# Mutating a minibinder against a HEPN domain-containing protein

The target is a HEPN domain-containing protein from Erysipelotrichaceae.

Target sequence: MPIQLNTKEFYWIKKALDAARDSISRGWYQSALLELRKPAKRLAEQPLPNRLQALVLLTQAQAYRGLNSTTKELKSLKAAQEIFTGIEDSDSNESIACSDRIREIETILTK

Starting minibinder sequence: SERRRAFRKLWKFLFRVAIEALEGDDDEALSTLLDEYLASAAPLGRSAFVRFIIRGVKRDEDVSPDERRRFLAIARRKR

All structures and changes in binding described here are computed predictions, and none has been confirmed by measurement.

## The central helix face and its charged edge

What does E36S do in the binder's second helix?

Result: It is expected to reduce affinity sharply, so the starting design remains the parent sequence, the best so far and the base for the next variant. Binder Glu36 lies against target Trp28, Tyr29 and Gln30 and hydrogen-bonds to the backbone of Tyr29, Gln30 and Ser31. Serine is probably too short to reach those backbone groups, and the variant has no reliable placement on the target.

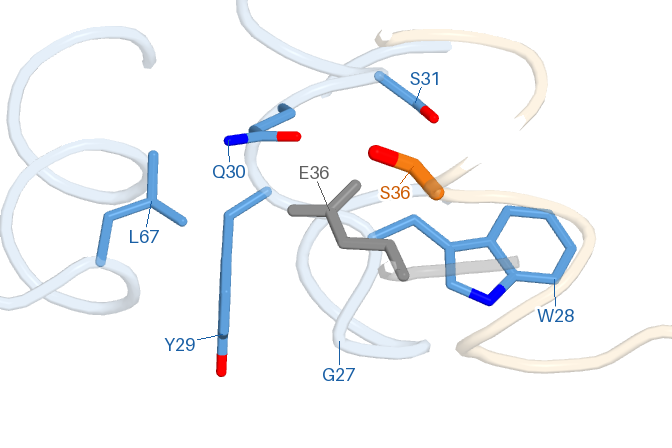
E36S near target Trp28, Tyr29, Gln30 and Ser31, with the old side chain gray, the new one orange and target residues blue. Here and below, any dashes link polar atoms that lie close in one sampled model; the discussion ignores those that don't recur across predictions.

How does E23F fare in the binder's first helix?

Result: The variant is far inferior by the score. Binder Glu23 forms salt bridges with target Arg37 and Lys38. Phenylalanine has no charge to offer this basic pair, which may be why the predicted binding mode becomes uncertain.

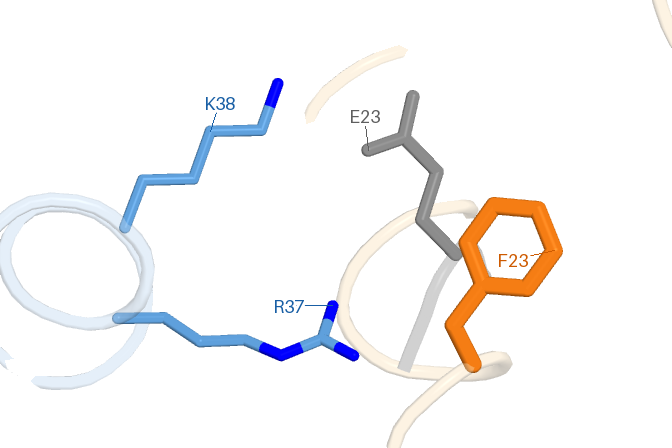
E23F beside target Arg37 and Lys38.

What happens with E36H?

Result: The predicted effect is strongly negative, and the complex cannot be modelled with confidence. Histidine can form hydrogen bonds, but its ring is unlikely to match the way a carboxylate accepts several at once from the target backbone.

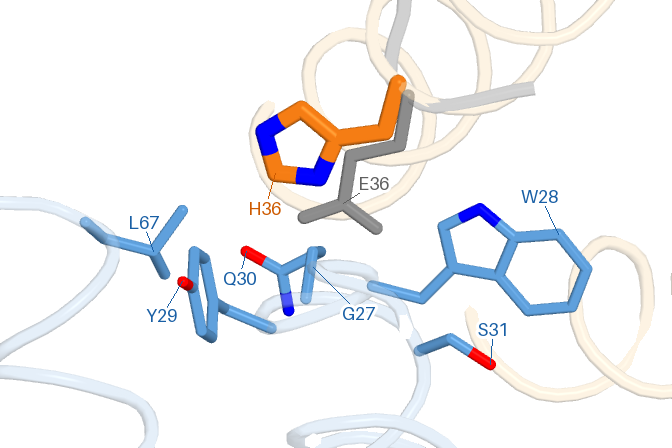
E36H overlaid on the parent's pose, near target Trp28, Tyr29, Gln30 and Ser31.

What is the effect of A21I in the first helix?

Result: This mutation is expected to hurt badly. Binder Ala21 rests against target Leu34, while the isoleucine variant finds no dependable fit. Both side chains are nonpolar, so a shortage of room is the likely problem.

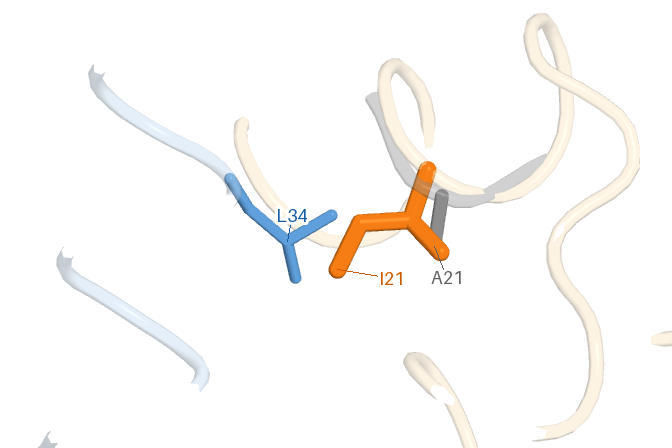
A21I overlaid on the parent's pose, next to target Leu34.

Where does L33N, in the second helix, leave the design?

Result: It is far inferior to the parent sequence by the score. Binder Leu33 contacts target Ser31 and Leu34. Asparagine puts a polar amide where two leucines met, plausibly removing hydrophobic contact, and the binder's position becomes unclear.

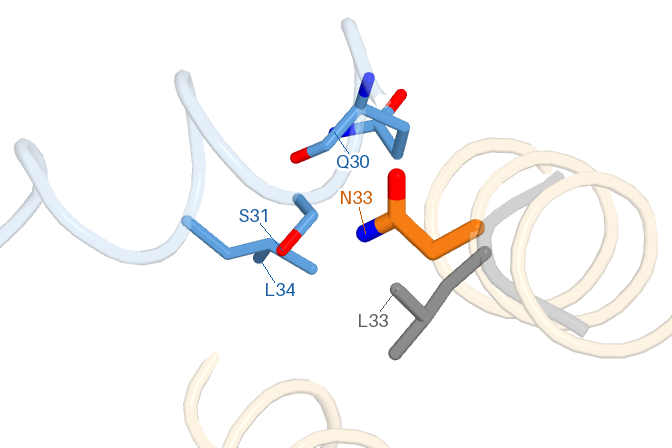
L33N overlaid on the parent's pose, with target Gln30, Ser31 and Leu34.

What do R16F in the first helix and L33Q in the second do together?

Result: The pair is expected to reduce affinity greatly and yields no trustworthy model of the complex. Binder Arg16 has no consistent target contact to lose, whereas Leu33 again gives way to an amide. That echoes L33N, although the two mutations' effects cannot be separated.

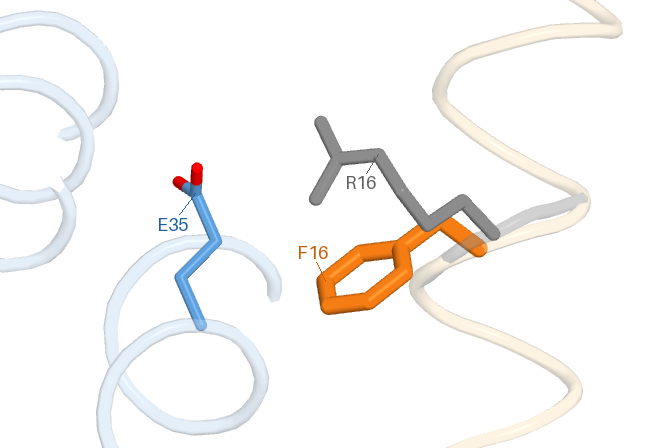
R16F overlaid on the parent's pose, with target Glu35.

## Around the rim of the interface

How does R16K compare with the parent sequence?

Result: It is superior by the score and becomes the new parent sequence. The binder keeps a positive charge at position 16, but neither arginine nor lysine makes lasting contact with the target, so the contacts do not explain the gain.

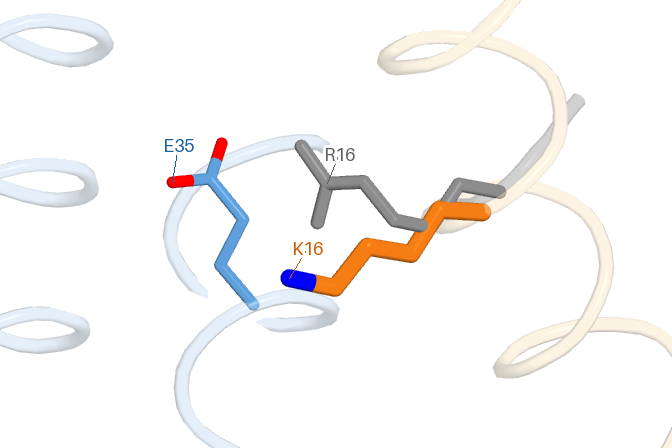
R16K shown with target Glu35.

What follows from S40D in the second helix?

Result: The predicted effect is positive, and the mutation is carried forward. Binder Ser40 both touches and hydrogen-bonds to target Trp28, while Asp40 keeps only the touch. Elsewhere, binder Glu20 gains a backbone hydrogen bond to target Arg37, and binder Phe13 loses contact with target Glu35. These mixed changes offer no clear cause, though an acid may suit the neighborhood of target Arg26.

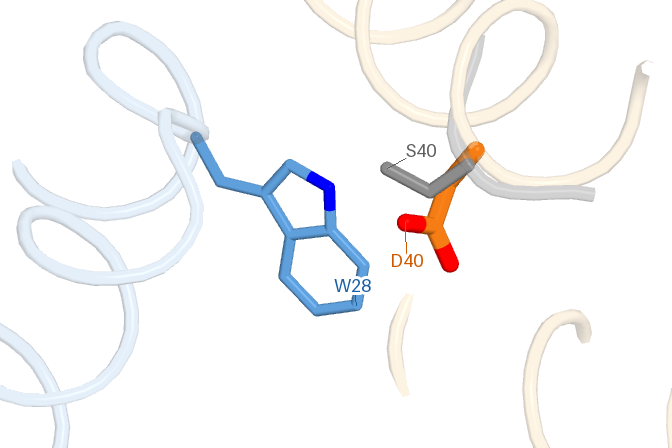
S40D beside target Trp28.

What happens when E23D is combined with Y37N in the second helix?

Result: The combination is expected to hurt severely, leaving the binding mode unresolved. In the parent sequence, binder Glu23 pairs with target Lys38, and binder Tyr37 lies against target Trp28 and Ser31, hydrogen-bonding to the latter. Aspartate keeps the charge with less reach, and asparagine gives up the aromatic ring. Either change could be responsible.

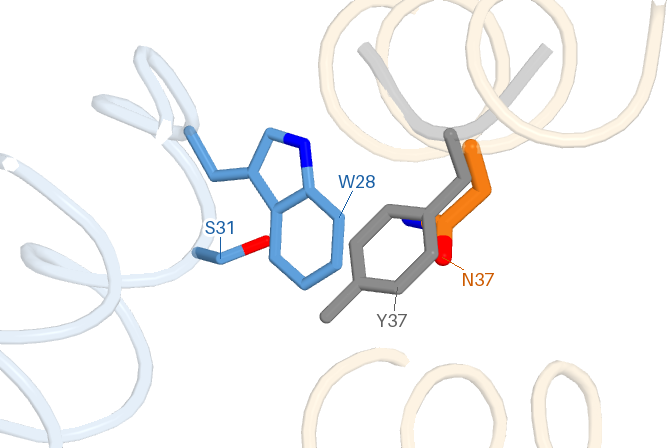
Y37N near target Trp28 and Ser31.

How do F13Q and E20V, both in the first helix, fare as a pair?

Result: They are expected to enhance affinity, and both join the parent sequence. Binder Phe13 has no stable target contact by now, and Gln13 only grazes target Trp28. Binder Glu20 touches target Leu34 and Lys38, with a salt bridge to Lys38 and a backbone hydrogen bond to Arg37. Val20 gives up those polar links and sits against Leu34 and Arg37.

Binder Asp40 also gains a salt bridge with target Arg26. That pairing and a nonpolar neighbor for Leu34 may outweigh the losses, but neither mutation can be credited alone.

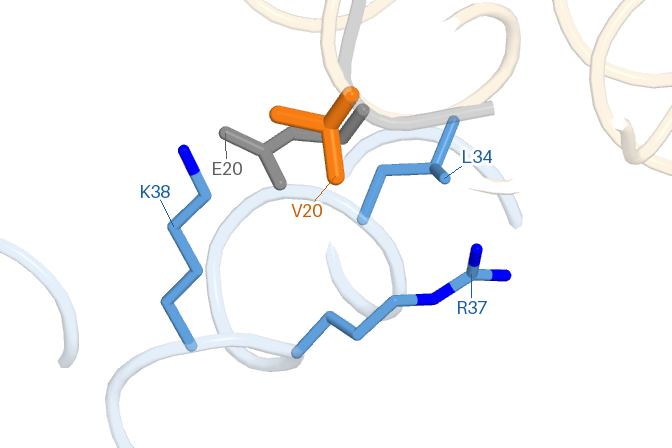
E20V among target Leu34, Arg37 and Lys38.

## The Trp28 loop and the neighboring helix

What does L10I change in the binder's first helix?

Result: The variant is inferior by the score. Binder Leu10 reaches target Trp28, but Ile10 no longer does so consistently, and the salt bridge from binder Asp40 to target Arg26 disappears. Isoleucine branches closer to the backbone, so shape appears to matter here as well as hydrophobicity.

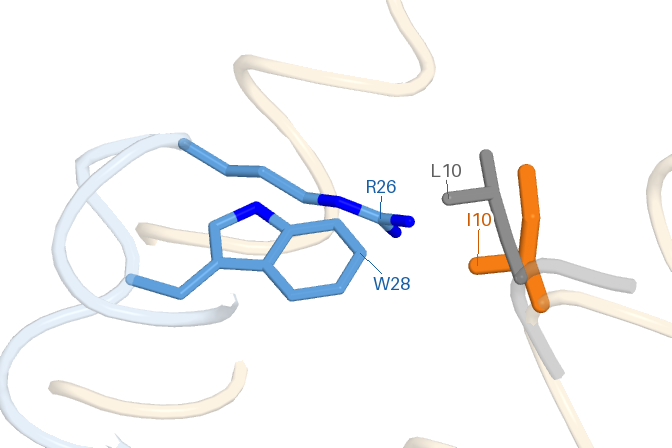
L10I near target Arg26 and Trp28.

How does the design respond to A21E?

Result: A large drop in affinity is predicted, with no convincing arrangement of the two proteins. Target Arg37 and Lys38 are nearby, but binder Ala21 touches the nonpolar target Leu34. Glutamate and isoleucine differ in chemistry yet both exceed alanine in size, which points to a tight space.

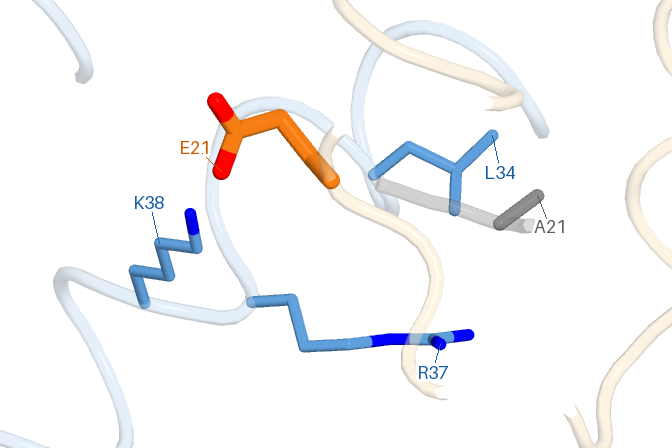
A21E overlaid on the parent's pose, with target Leu34, Arg37 and Lys38.

What is the outcome of D40Q?

Result: The predicted effect is markedly negative. Binder Gln40 still touches target Trp28, but the neutral amide loses aspartate's salt bridge with target Arg26. Binder Tyr37 also loses its contact and hydrogen bond with target Ser31, suggesting that the longer side chain disturbs how the helix sits.

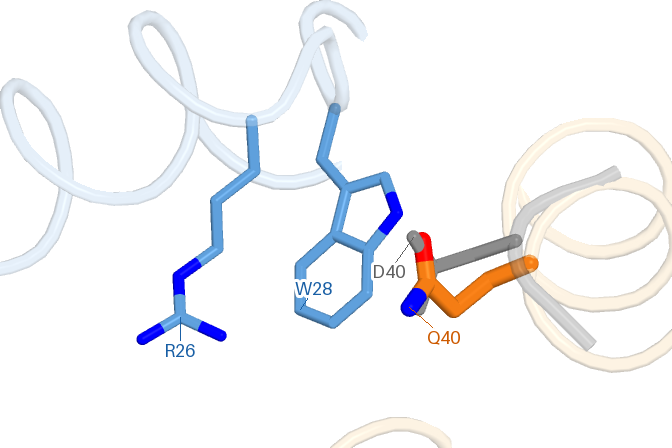
D40Q beside target Arg26 and Trp28.

What about T32H in the second helix?

Result: It is expected to hurt. Threonine and histidine at binder position 32 both contact target Gln30, so the contacts leave the decline unexplained. The bulkier ring may simply fit less comfortably.

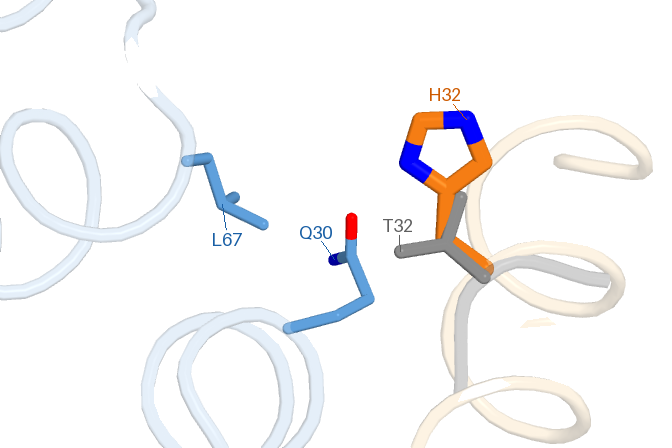
T32H with target Gln30 and Leu67.

How does D40L perform?

Result: By the score, it is much inferior to the parent sequence. Binder Leu40 touches target Trp28 but cannot pair with target Arg26. Binder Leu10 and Tyr37 both lose Trp28, and binder Ala29 loses target Gln30. As with glutamine, a larger neutral residue seems to cost both the charge pair and the fit of its neighbors.

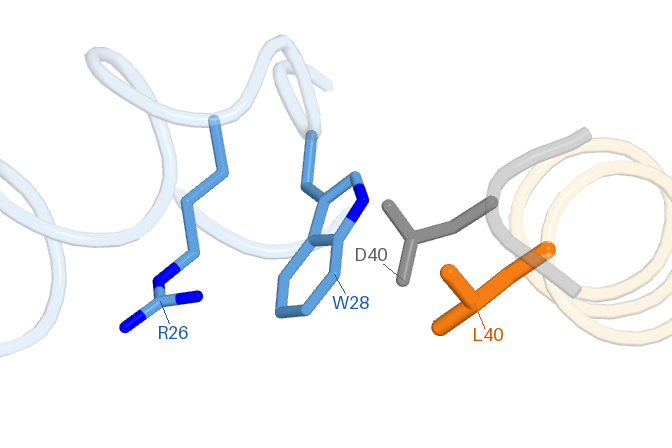
D40L beside target Arg26 and Trp28.

What comes of L10R?

Result: It is expected to reduce affinity substantially. Binder Arg10 keeps leucine's contact with target Trp28, and binder Asp40 gains a hydrogen bond to that residue. However, binder Tyr37 loses its contact with Trp28 and its hydrogen bond to target Ser31, while binder Ala29 parts from target Gln30. Touching the tryptophan is apparently not enough if a long, charged side chain unsettles the surrounding contacts.

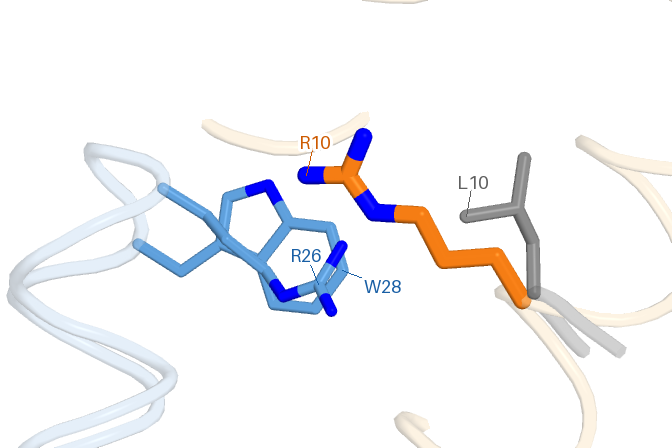
L10R near target Arg26 and Trp28.

## Along target Tyr29 to Glu35

What does E36V do to the design?

Result: The mutation is expected to hurt greatly, and the binder has no well-defined position on the target. Valine's side chain cannot make binder Glu36's hydrogen bonds to the backbone of target Tyr29, Gln30 and Ser31. Together with the serine and histidine variants, this suggests a need for both the reach and the carboxylate of glutamate.

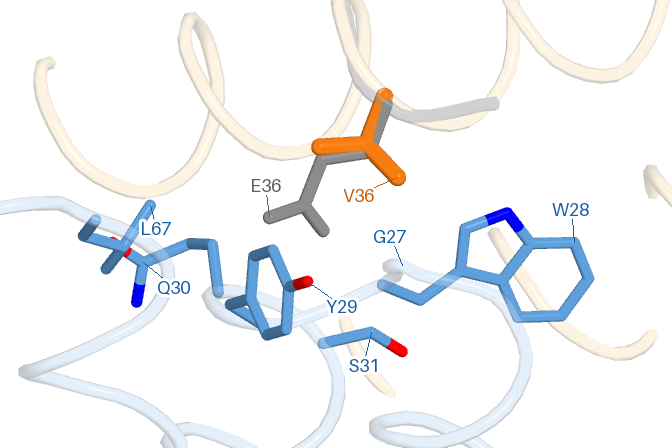
E36V overlaid on the parent's pose, near target Trp28, Tyr29, Gln30 and Ser31.

How does V17N in the first helix turn out?

Result: Its predicted effect is strongly negative. Binder Val17 lies against target Leu34 and Glu35, whereas Asn17 touches Leu34 and hydrogen-bonds to Glu35. Binder Glu36 gains a hydrogen bond to target Ser31, but binder Tyr37 loses its hold on that serine, and binder Asp40 loses its salt bridge with target Arg26. The new bonds probably fail to repay these losses and the cost of placing a polar group against Leu34.

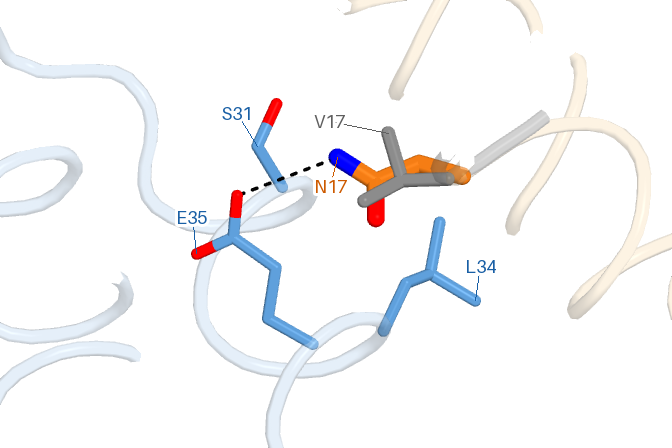
V17N among target Ser31, Leu34 and Glu35.

## What this target wants from a binder

The best design carries F13Q, R16K, E20V and S40D, and it is far superior to the starting design by the score, with a confidently predicted interface.

Final sequence: SERRRAFRKLWKQLFKVAIVALEGDDDEALSTLLDEYLADAAPLGRSAFVRFIIRGVKRDEDVSPDERRRFLAIARRKR

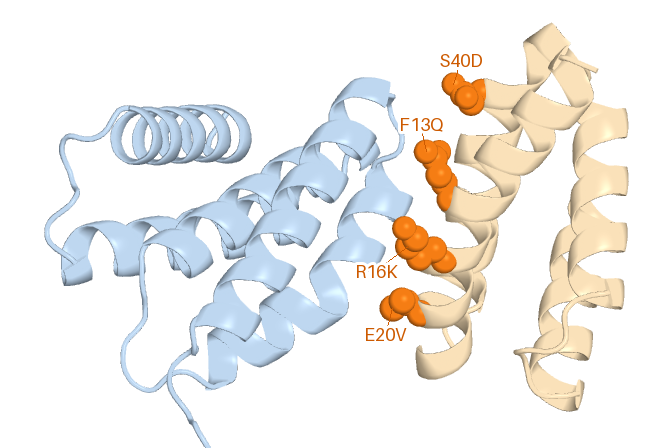
The whole final complex, with the target pale blue, the binder pale orange and the side chains that differ from the start as orange spheres.

The predictions favor glutamate at binder position 36, where it hydrogen-bonds to the backbone of target Tyr29, Gln30 and Ser31. Around target Leu34 they favor nonpolar binder residues: Val17, Leu33, a small Ala21, and Val20, whose benefit is seen only together with Gln13.

Target Trp28 is best served in these models by binder Leu10, an aromatic Tyr37 that also hydrogen-bonds to target Ser31, and a short, acidic Asp40 that pairs with target Arg26. Binder Ala29 and Thr32 meet target Gln30, with threonine preferred over histidine at 32. Acids also suit the target's other basic residues: in the final model, binder Glu23 pairs with target Lys38, and Asp26 in the binder's loop pairs with target Arg37. Lysine is favored over arginine at binder position 16, for no evident reason.

On the binder, the predictions argue against replacing Glu36, enlarging Ala21, putting amides at 17 or 33, using isoleucine or arginine at 10, and trading the acids at 23 or 40 for bulkier neutral residues. A new hydrogen bond is not expected to help when it comes at the expense of the contacts around it.